# An antibody Fv against a PC4 domain protein

The target is the transcriptional coactivator p15 (PC4) C-terminal domain-containing protein of Desulfobacca acetoxidans.

Target sequence: MVKDHDIQVGEVVKSARQTLRFSLRIFKGTKFIDIRTFSPLTEGGEPKPTAKGVSVPPHLWPEFRKVLARVDKALCEQKWLDEEDLCGDEG

Starting Fv: VH: EVQLVESGGGLIQPGGSLRLSCAASGLILSENVLHWVRQAPGKGLEWVSVLLQVRNKSYADSVKGRFTISRNNSKNTLYLQMNSLRAEDTAIYYCARTLPTLSLSWGQGTLVTVSS VL: DIQMTQSPSSVSASVGDRVTITCRASQGIGKDLAWYQQKPGKAPQLLIYAASNLQSGVPPRFSGSGSGTDFTLTITSLQPEDFASYYCQQIDDSGILTFGGGTKVEIK

The predicted pose of the binder on its target:
Amino acid sequence: MVKDHDIQVGEVVKSARQTLRFSLRIFKGTKFIDIRTFSPLTEGGEPKPTAKGVSVPPHLWPEFRKVLARVDKALCEQKWLDEEDLCGDEG
Amino acid sequence: EVQLVESGGGLIQPGGSLRLSCAASGLILSENVLHWVRQAPGKGLEWVSVLLQVRNKSYADSVKGRFTISRNNSKNTLYLQMNSLRAEDTAIYYCARTLPTLSLSWGQGTLVTVSS
Amino acid sequence: DIQMTQSPSSVSASVGDRVTITCRASQGIGKDLAWYQQKPGKAPQLLIYAASNLQSGVPPRFSGSGSGTDFTLTITSLQPEDFASYYCQQIDDSGILTFGGGTKVEIK
Repeated sequence: MVKDHDIQVGEVVKSARQTLRFSLRIFKGTKFIDIRTFSPLTEGGEPKPTAKGVSVPPHLWPEFRKVLARVDKALCEQKWLDEEDLCGDEG
Repeated sequence: EVQLVESGGGLIQPGGSLRLSCAASGLILSENVLHWVRQAPGKGLEWVSVLLQVRNKSYADSVKGRFTISRNNSKNTLYLQMNSLRAEDTAIYYCARTLPTLSLSWGQGTLVTVSS
Repeated sequence: DIQMTQSPSSVSASVGDRVTITCRASQGIGKDLAWYQQKPGKAPQLLIYAASNLQSGVPPRFSGSGSGTDFTLTITSLQPEDFASYYCQQIDDSGILTFGGGTKVEIK
């Protein structure tokens, strides 16, 4: 039996209190990529997952990445962001 | 373990410019909420600036228009560009990050002295 | 912006005394308040987070209480190493920090 597992890959800051966390998880034998909002507990301790998120089976990830690349293009076409925004550094 | 190390402080004349750096180890700065906090000699703690994301930054009124917070993700370094410096900007400048408990992890500070 | 009013600004006390420091927020902040100790020439050190939780390594003579707008830091038996400055801190949803004005605890 594969043990439950949680590997935090990275986070994106949403606000002073919330992050969007990318994790590789195994839950009851099922593997998935979890992309989910985490909030701190007001009484301290580790941040807790919220109901806001998506779980992606690993076999769908290659197509998921392709669609994400198209999102980048669409953001630039709509002028919500420009290509310099997508480079990541602000120096 | 996490370390924040500030550098770039020194003596500068009024009207001058100075760039502070905060090098981070043990954490990824782009995944964290980052601050500059200062303390004038014999005075209390004063928040200066916060960086949430590239397009979401805030400044204390006393520095707005003169100071710019930024970071370089590949160098894992936070910056404070200080322009049009005044005598009242004399302080120890701390880099800090917000912990999950909503308290702060502090660097050791770098001294900026603005004097003729 | 949330204002943090800390009192007293200073207190003269002897070893063994009970010291009480208060912070008042201009609007409700739940329990999202931290307390720091600062000794001369040093960065602030976390004592209490989330109003009442002791940071690891902090002596049990320190305690915090309160919620909403009124918060208290108590030192139940002042020790020589406790002569320092103390600050409360909150952070809002935009990431703006507010500190209390500080309390200097001095030897009588």

The site has a strand and loop running from Gly10 to Arg17, a loop from Pro40 to Pro47, and an acidic C-terminal stretch. Binder residues are marked VH or VL and numbered sequentially along each chain. All structures and outcomes here come from computation, not experiment. Each design is made from, and compared with, the best so far, called the working design.

## The loops around Val13 and Arg17

Following VH Asn32→Asp and VL Asp92→Asn, the complex shows greatly impaired predicted binding. The original residues only graze the target, VH Asn32 at Val13 and VL Asp92 at Ala16 and Arg17. The mutant has no reliable pose, and the loss cannot be assigned to either change of charge.

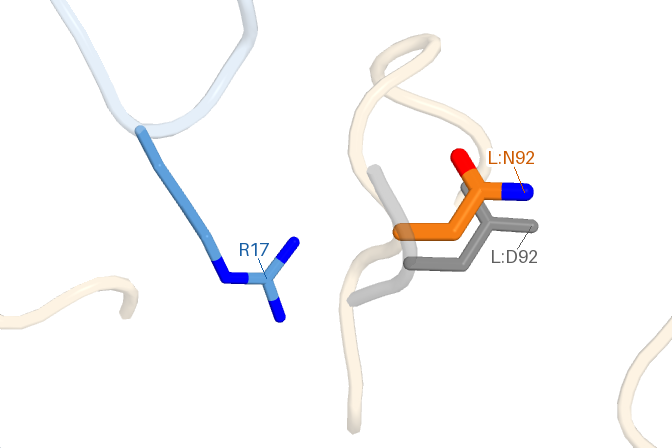
VL Asp92→Asn beside target Arg17, with the old side chain gray, the new one orange and target residues blue. Here and below, any dashes link polar atoms that lie close in one sampled model; the text goes by what most predictions agree on, which may be fewer bonds.

The predicted effect of VH Leu52→Tyr with VL Tyr49→Ile is strongly detrimental. VH Leu52 lies lightly against target Val13, Ser15 and Ala16, while VL Tyr49 rests on target Gly44. One position gains a ring and the other loses one; with no dependable model of the complex, either could be responsible.

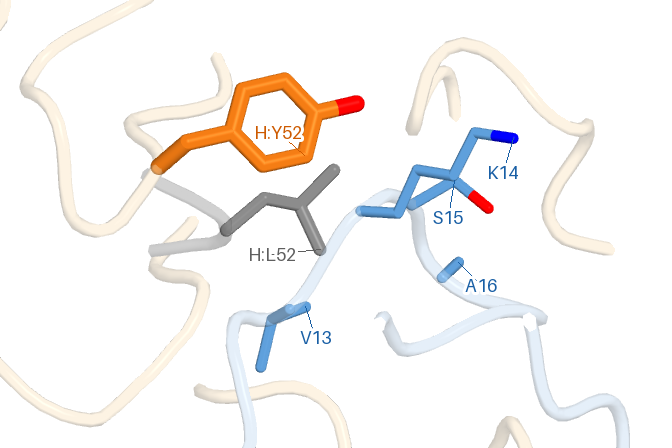
VH Leu52→Tyr with target Val13, Lys14, Ser15 and Ala16.

VH Leu102→Tyr is likely a setback. In CDR-H3, leucine packs against target Arg17. Tyrosine keeps that contact and also reaches Pro40, so the contacts do not explain the decline, although a rigid, polar-tipped ring may fit less comfortably.

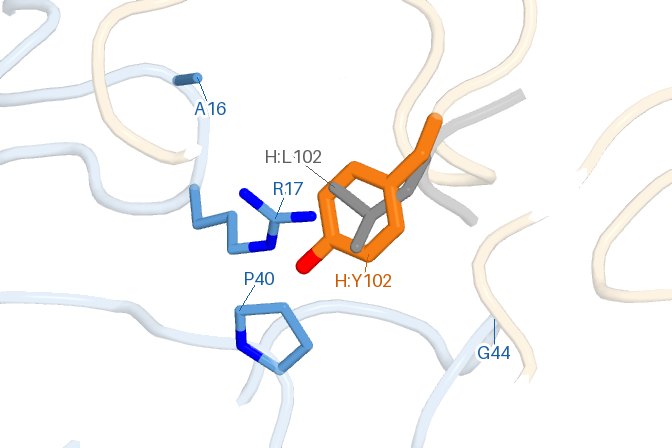
VH Leu102→Tyr with target Ala16, Arg17, Pro40 and Gly44.

## CDR-H2, CDR-L3 and their partners

VH Val54→Arg is predicted to make the binder superior to the working design. Valine in this CDR-H2 position merely brushes target Glu90. Arginine forms salt bridges with Glu84 and Asp85, packs against Glu84 and Glu90, and hydrogen-bonds to Glu90 through its own backbone. Elsewhere, VH Arg71 pairs with target Glu90 and VH Leu52 settles onto target Ser15. A long, positive side chain appears well matched to these clustered carboxylates, and the mutation is carried forward.

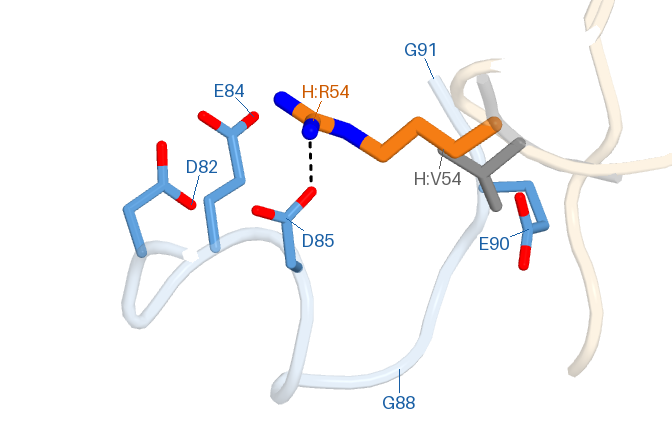
VH Val54→Arg with target Asp82, Glu84, Asp85 and Glu90.

The VH Gln53→Met form is expected to grip the target far less tightly. Glutamine hydrogen-bonds to the backbone of target Val13, whereas methionine only skims Val13, Lys14 and Glu90. Neighbouring VH Leu52 shifts from target Val13 and Ser15 to Ala16. The cost may come from placing a nonpolar side chain beside exposed backbone and disturbing that packing.

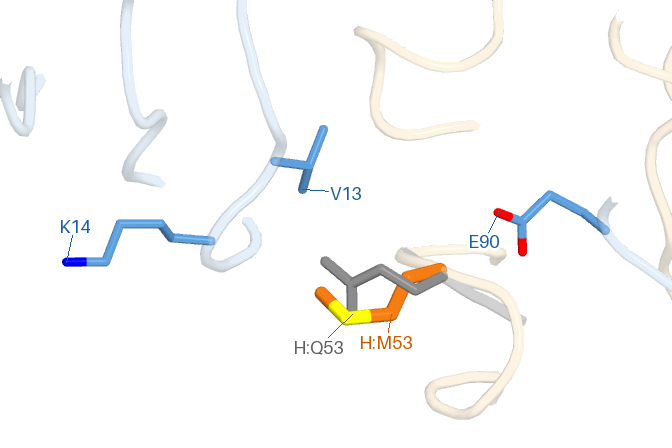
VH Gln53→Met with target Val13, Lys14 and Glu90.

Introducing VL Ile91→Gln leaves predicted affinity about the same. In CDR-L3, isoleucine packs on target Ala16 and hydrogen-bonds through its backbone to Arg17. Glutamine replaces these with a hydrogen bond to the Ala16 backbone, while VH Arg71 moves from target Glu90 to Gly91. The exchanges seem to balance, and isoleucine stays.

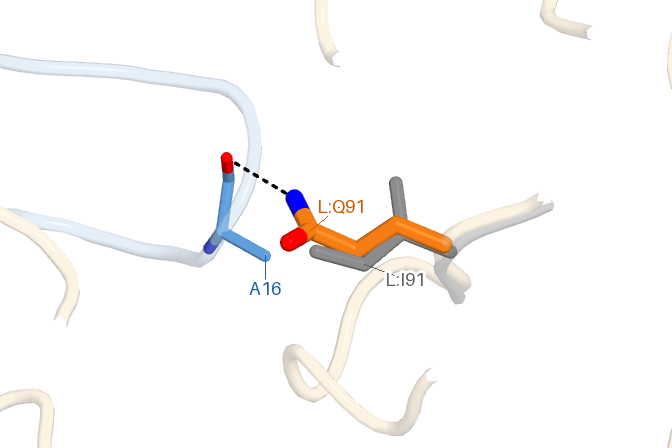
VL Ile91→Gln beside target Ala16.

Following VH Gln53→Asn and VL Ile91→Met, the complex shows improved predicted binding. VL Met91 preserves the packing on target Ala16 and the backbone bond to Arg17. The shorter VH Asn53 has no lasting target contact, so the glutamine's hydrogen bond is evidently dispensable in this setting. VH Arg54 gains a salt bridge to target Asp82, though VH Arg71 and VL Asp93 lose backbone bonds to the target. Neither mutation can be credited alone, and both enter the working design.

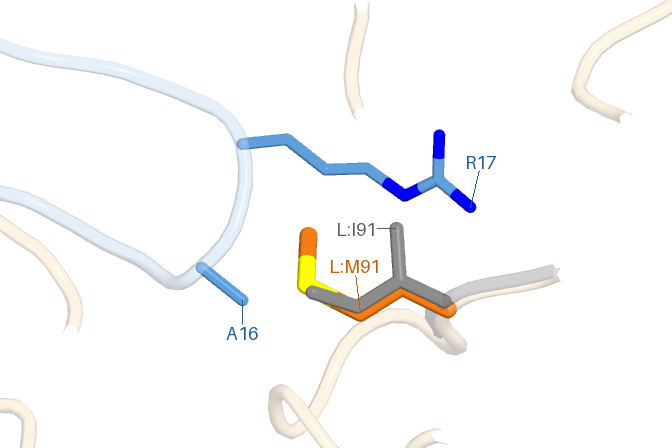
VL Ile91→Met with target Ala16 and Arg17.

## From Pro40 to the acidic stretch

Essentially no effect on affinity is expected from VH Leu102→Val. Leucine now lies against both Arg17 and Pro40 of the target, and the shorter valine retains only Pro40. Packing on Arg17 from this position therefore seems optional. Leucine is retained.

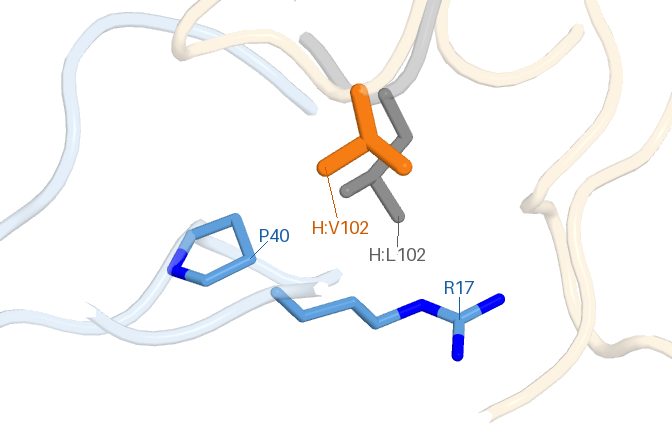
VH Leu102→Val with target Arg17 and Pro40.

VH Arg54→Asn is likely a step backward. Arginine forms salt bridges with target Asp82 and Asp85 and packs on Glu84 and Gly91; asparagine holds no steady contact. VH Ser74 also loses its hydrogen bonds to target Asp89. Together with the valine result, this suggests that the position needs reach and positive charge, and that polarity alone is insufficient.

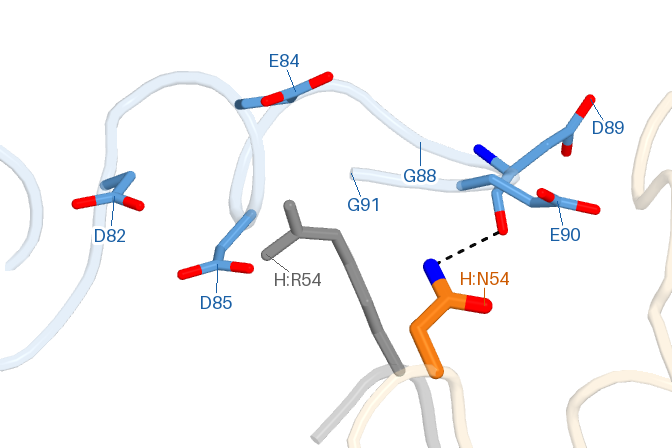
VH Arg54→Asn with target Asp82, Glu84, Asp85 and Gly91.

## Along the segment from Gly10 to Arg17

VH Val33→Trp is predicted to leave the binder far inferior to the working design. This CDR-H1 valine sits against target Val13 and Ala16, a meeting of small nonpolar side chains. The tryptophan variant cannot be placed with confidence, plausibly because the indole ring has no room.

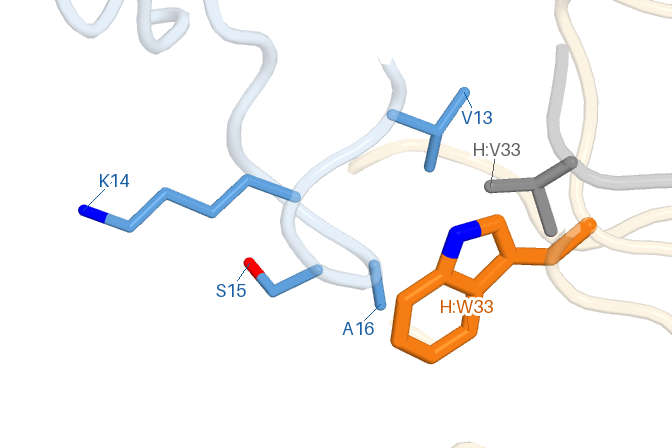
VH Val33→Trp with target Val13, Lys14, Ser15 and Ala16.

The VL Asp32→Glu form is modelled to grip the target about as tightly. Either acid forms a salt bridge from CDR-L1 to target Arg17, whose flexible side chain can presumably accommodate an extra methylene in its partner. Aspartate stays.

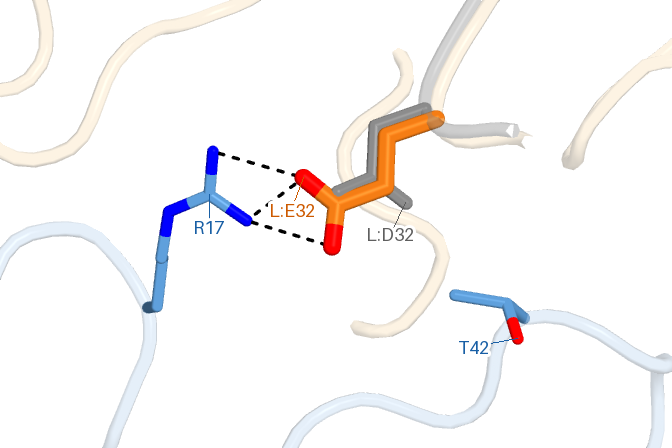
VL Asp32→Glu with target Arg17 and Thr42.

Introducing VH Leu52→Arg sharply lowers predicted affinity. Leucine covers target Val13, Ser15 and Ala16, and with arginine no convincing pose emerges. Although only two places from VH Arg54, this position faces a small, uncharged surface that probably cannot compensate a buried charge.

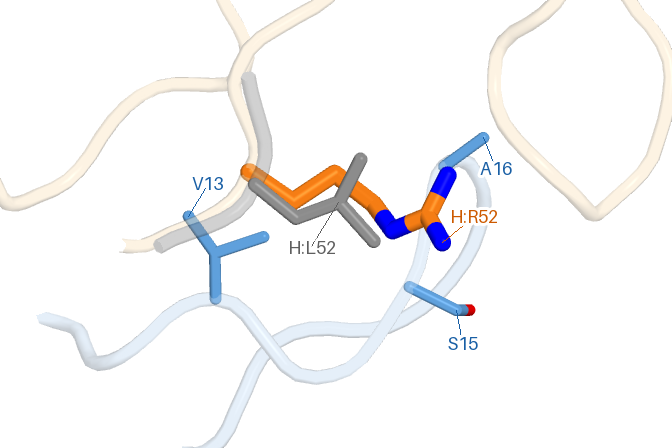
VH Leu52→Arg with target Val13, Ser15 and Ala16.

Following VH Leu52→Ile, the complex shows impaired predicted binding. Isoleucine keeps target Ser15 and Ala16 but lets go of Val13, as does VH Val33. VH Arg54 also loses its salt bridge to target Asp82 and its packing on Glu84. Since leucine and isoleucine are isomers, shape appears to matter as well as hydrophobicity.

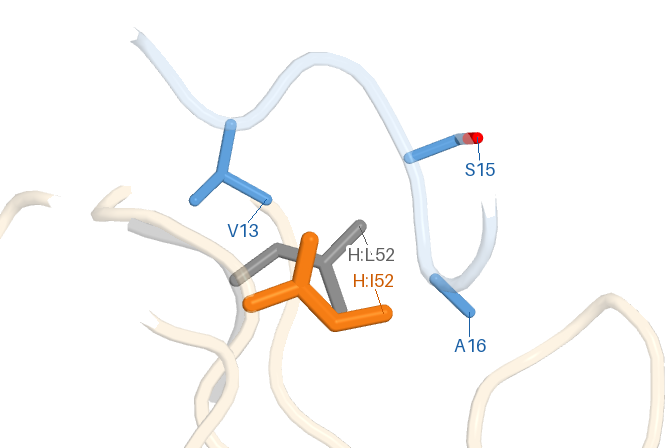
VH Leu52→Ile with target Val13, Ser15 and Ala16.

The expected effect of VH Glu31→Ile on affinity is severely detrimental. The CDR-H1 glutamate lies along target Gly10 and Glu11 and hydrogen-bonds to the Glu11 backbone. The isoleucine variant has no trustworthy pose. A branched hydrocarbon cannot supply that bond, which may help align the Fv with the strand.

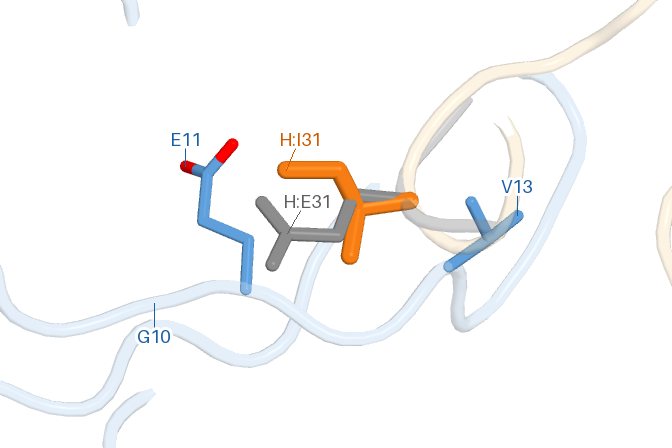
VH Glu31→Ile with target Gly10, Glu11 and Val13.

## CDR-H3 and its surroundings

VH Ser103→Gly is likely an improvement. Neither residue makes a steady contact with the target, so the contacts offer no explanation. Glycine permits backbone angles that serine disfavours and might ease the fit of CDR-H3. The mutation joins the working design.

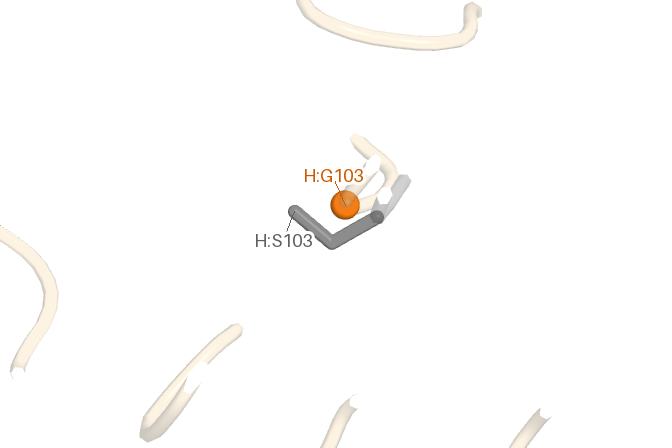
VH Ser103→Gly, with no target residue close enough to be drawn.

VH Leu52→Ser with VH Thr98→Ser presumably makes the binder bind far more weakly than the working design. Packing by VH Leu52 on target Val13 and Ser15 dwindles to a light touch, and VH Ser98 loses threonine's slight contact with target Ala16. VH Asn53 gains hydrogen bonds to the target backbone at Val13 and Lys14, but VH Arg54 loses its bridge to target Asp82. Removing leucine fits the earlier losses at that position, though this pair does not isolate it.

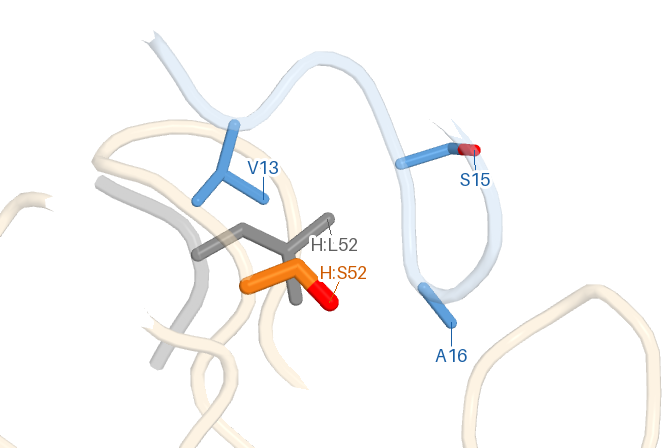
VH Leu52→Ser with target Val13, Ser15 and Ala16.

The VH Leu102→Ile form is expected to hold the target about as tightly. Both isomers pack against target Arg17 and Pro40. Added VL contacts with target Arg17, Thr42 and Gly44 bring no clear benefit, and leucine stays. This position seems less sensitive to branching than VH 52.

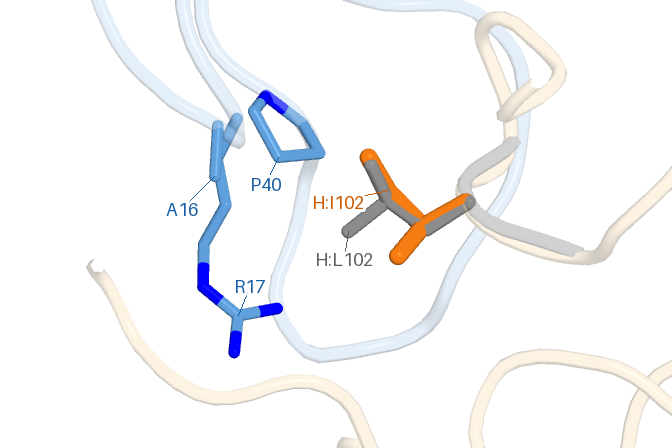
VH Leu102→Ile with target Ala16, Arg17 and Pro40.

Introducing VH Thr98→Leu lowers predicted affinity. Both residues only graze target Ala16, but the surroundings rearrange. VH Val33 loses target Ala16, VH Leu52 trades Ser15 for Ala16, and VH Leu51 leaves Gly91. The larger side chain may displace its neighbours without adding useful contact of its own.

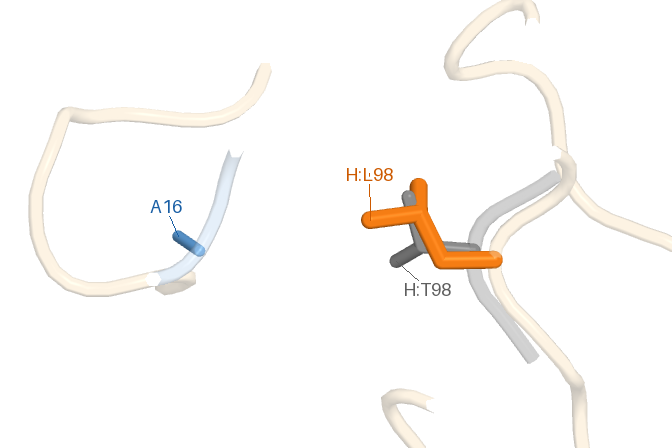
VH Thr98→Leu beside target Ala16.

## The assembled interface

The best design carries VH Gln53→Asn, Val54→Arg and Ser103→Gly, with VL Ile91→Met. It is predicted to bind far better than the starting Fv, and its modelled interface is moderately confident.

Final Fv: VH: EVQLVESGGGLIQPGGSLRLSCAASGLILSENVLHWVRQAPGKGLEWVSVLLNRRNKSYADSVKGRFTISRNNSKNTLYLQMNSLRAEDTAIYYCARTLPTLGLSWGQGTLVTVSS VL: DIQMTQSPSSVSASVGDRVTITCRASQGIGKDLAWYQQKPGKAPQLLIYAASNLQSGVPPRFSGSGSGTDFTLTITSLQPEDFASYYCQQMDDSGILTFGGGTKVEIK

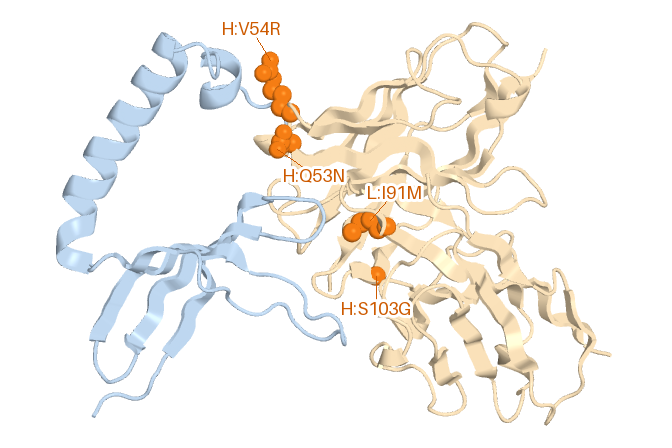
The whole final complex, with the target pale blue, the binder pale orange and side chains that differ from the start as orange spheres.

The predictions favor long, positive side chains facing target Asp82, Glu84 and Asp85, supplied by VH Arg54 and Arg55. Framework residues VH Arg71, Asn73 and Ser74 hold the target's tail at Asp89 and Gly91. Target Arg17 is met by acids, VL Asp93 and either aspartate or glutamate at VL 32.

Against target Val13, Ser15 and Ala16, the models favor closely fitted aliphatic residues: valine at VH 33, leucine at VH 52 and methionine at VL 91, which was adopted together with VH Asn53. VH Glu31 secures the adjoining strand through its backbone. In CDR-H3, Pro100 rests on target Pro47, leucine, isoleucine or valine serves at 102, and glycine is preferred to serine at 103.

The predictions argue against added bulk at VH 33, 98 or 102, charge or altered branching at VH 52, isoleucine at VH 31, methionine at VH 53, and a short, neutral side chain at VH 54.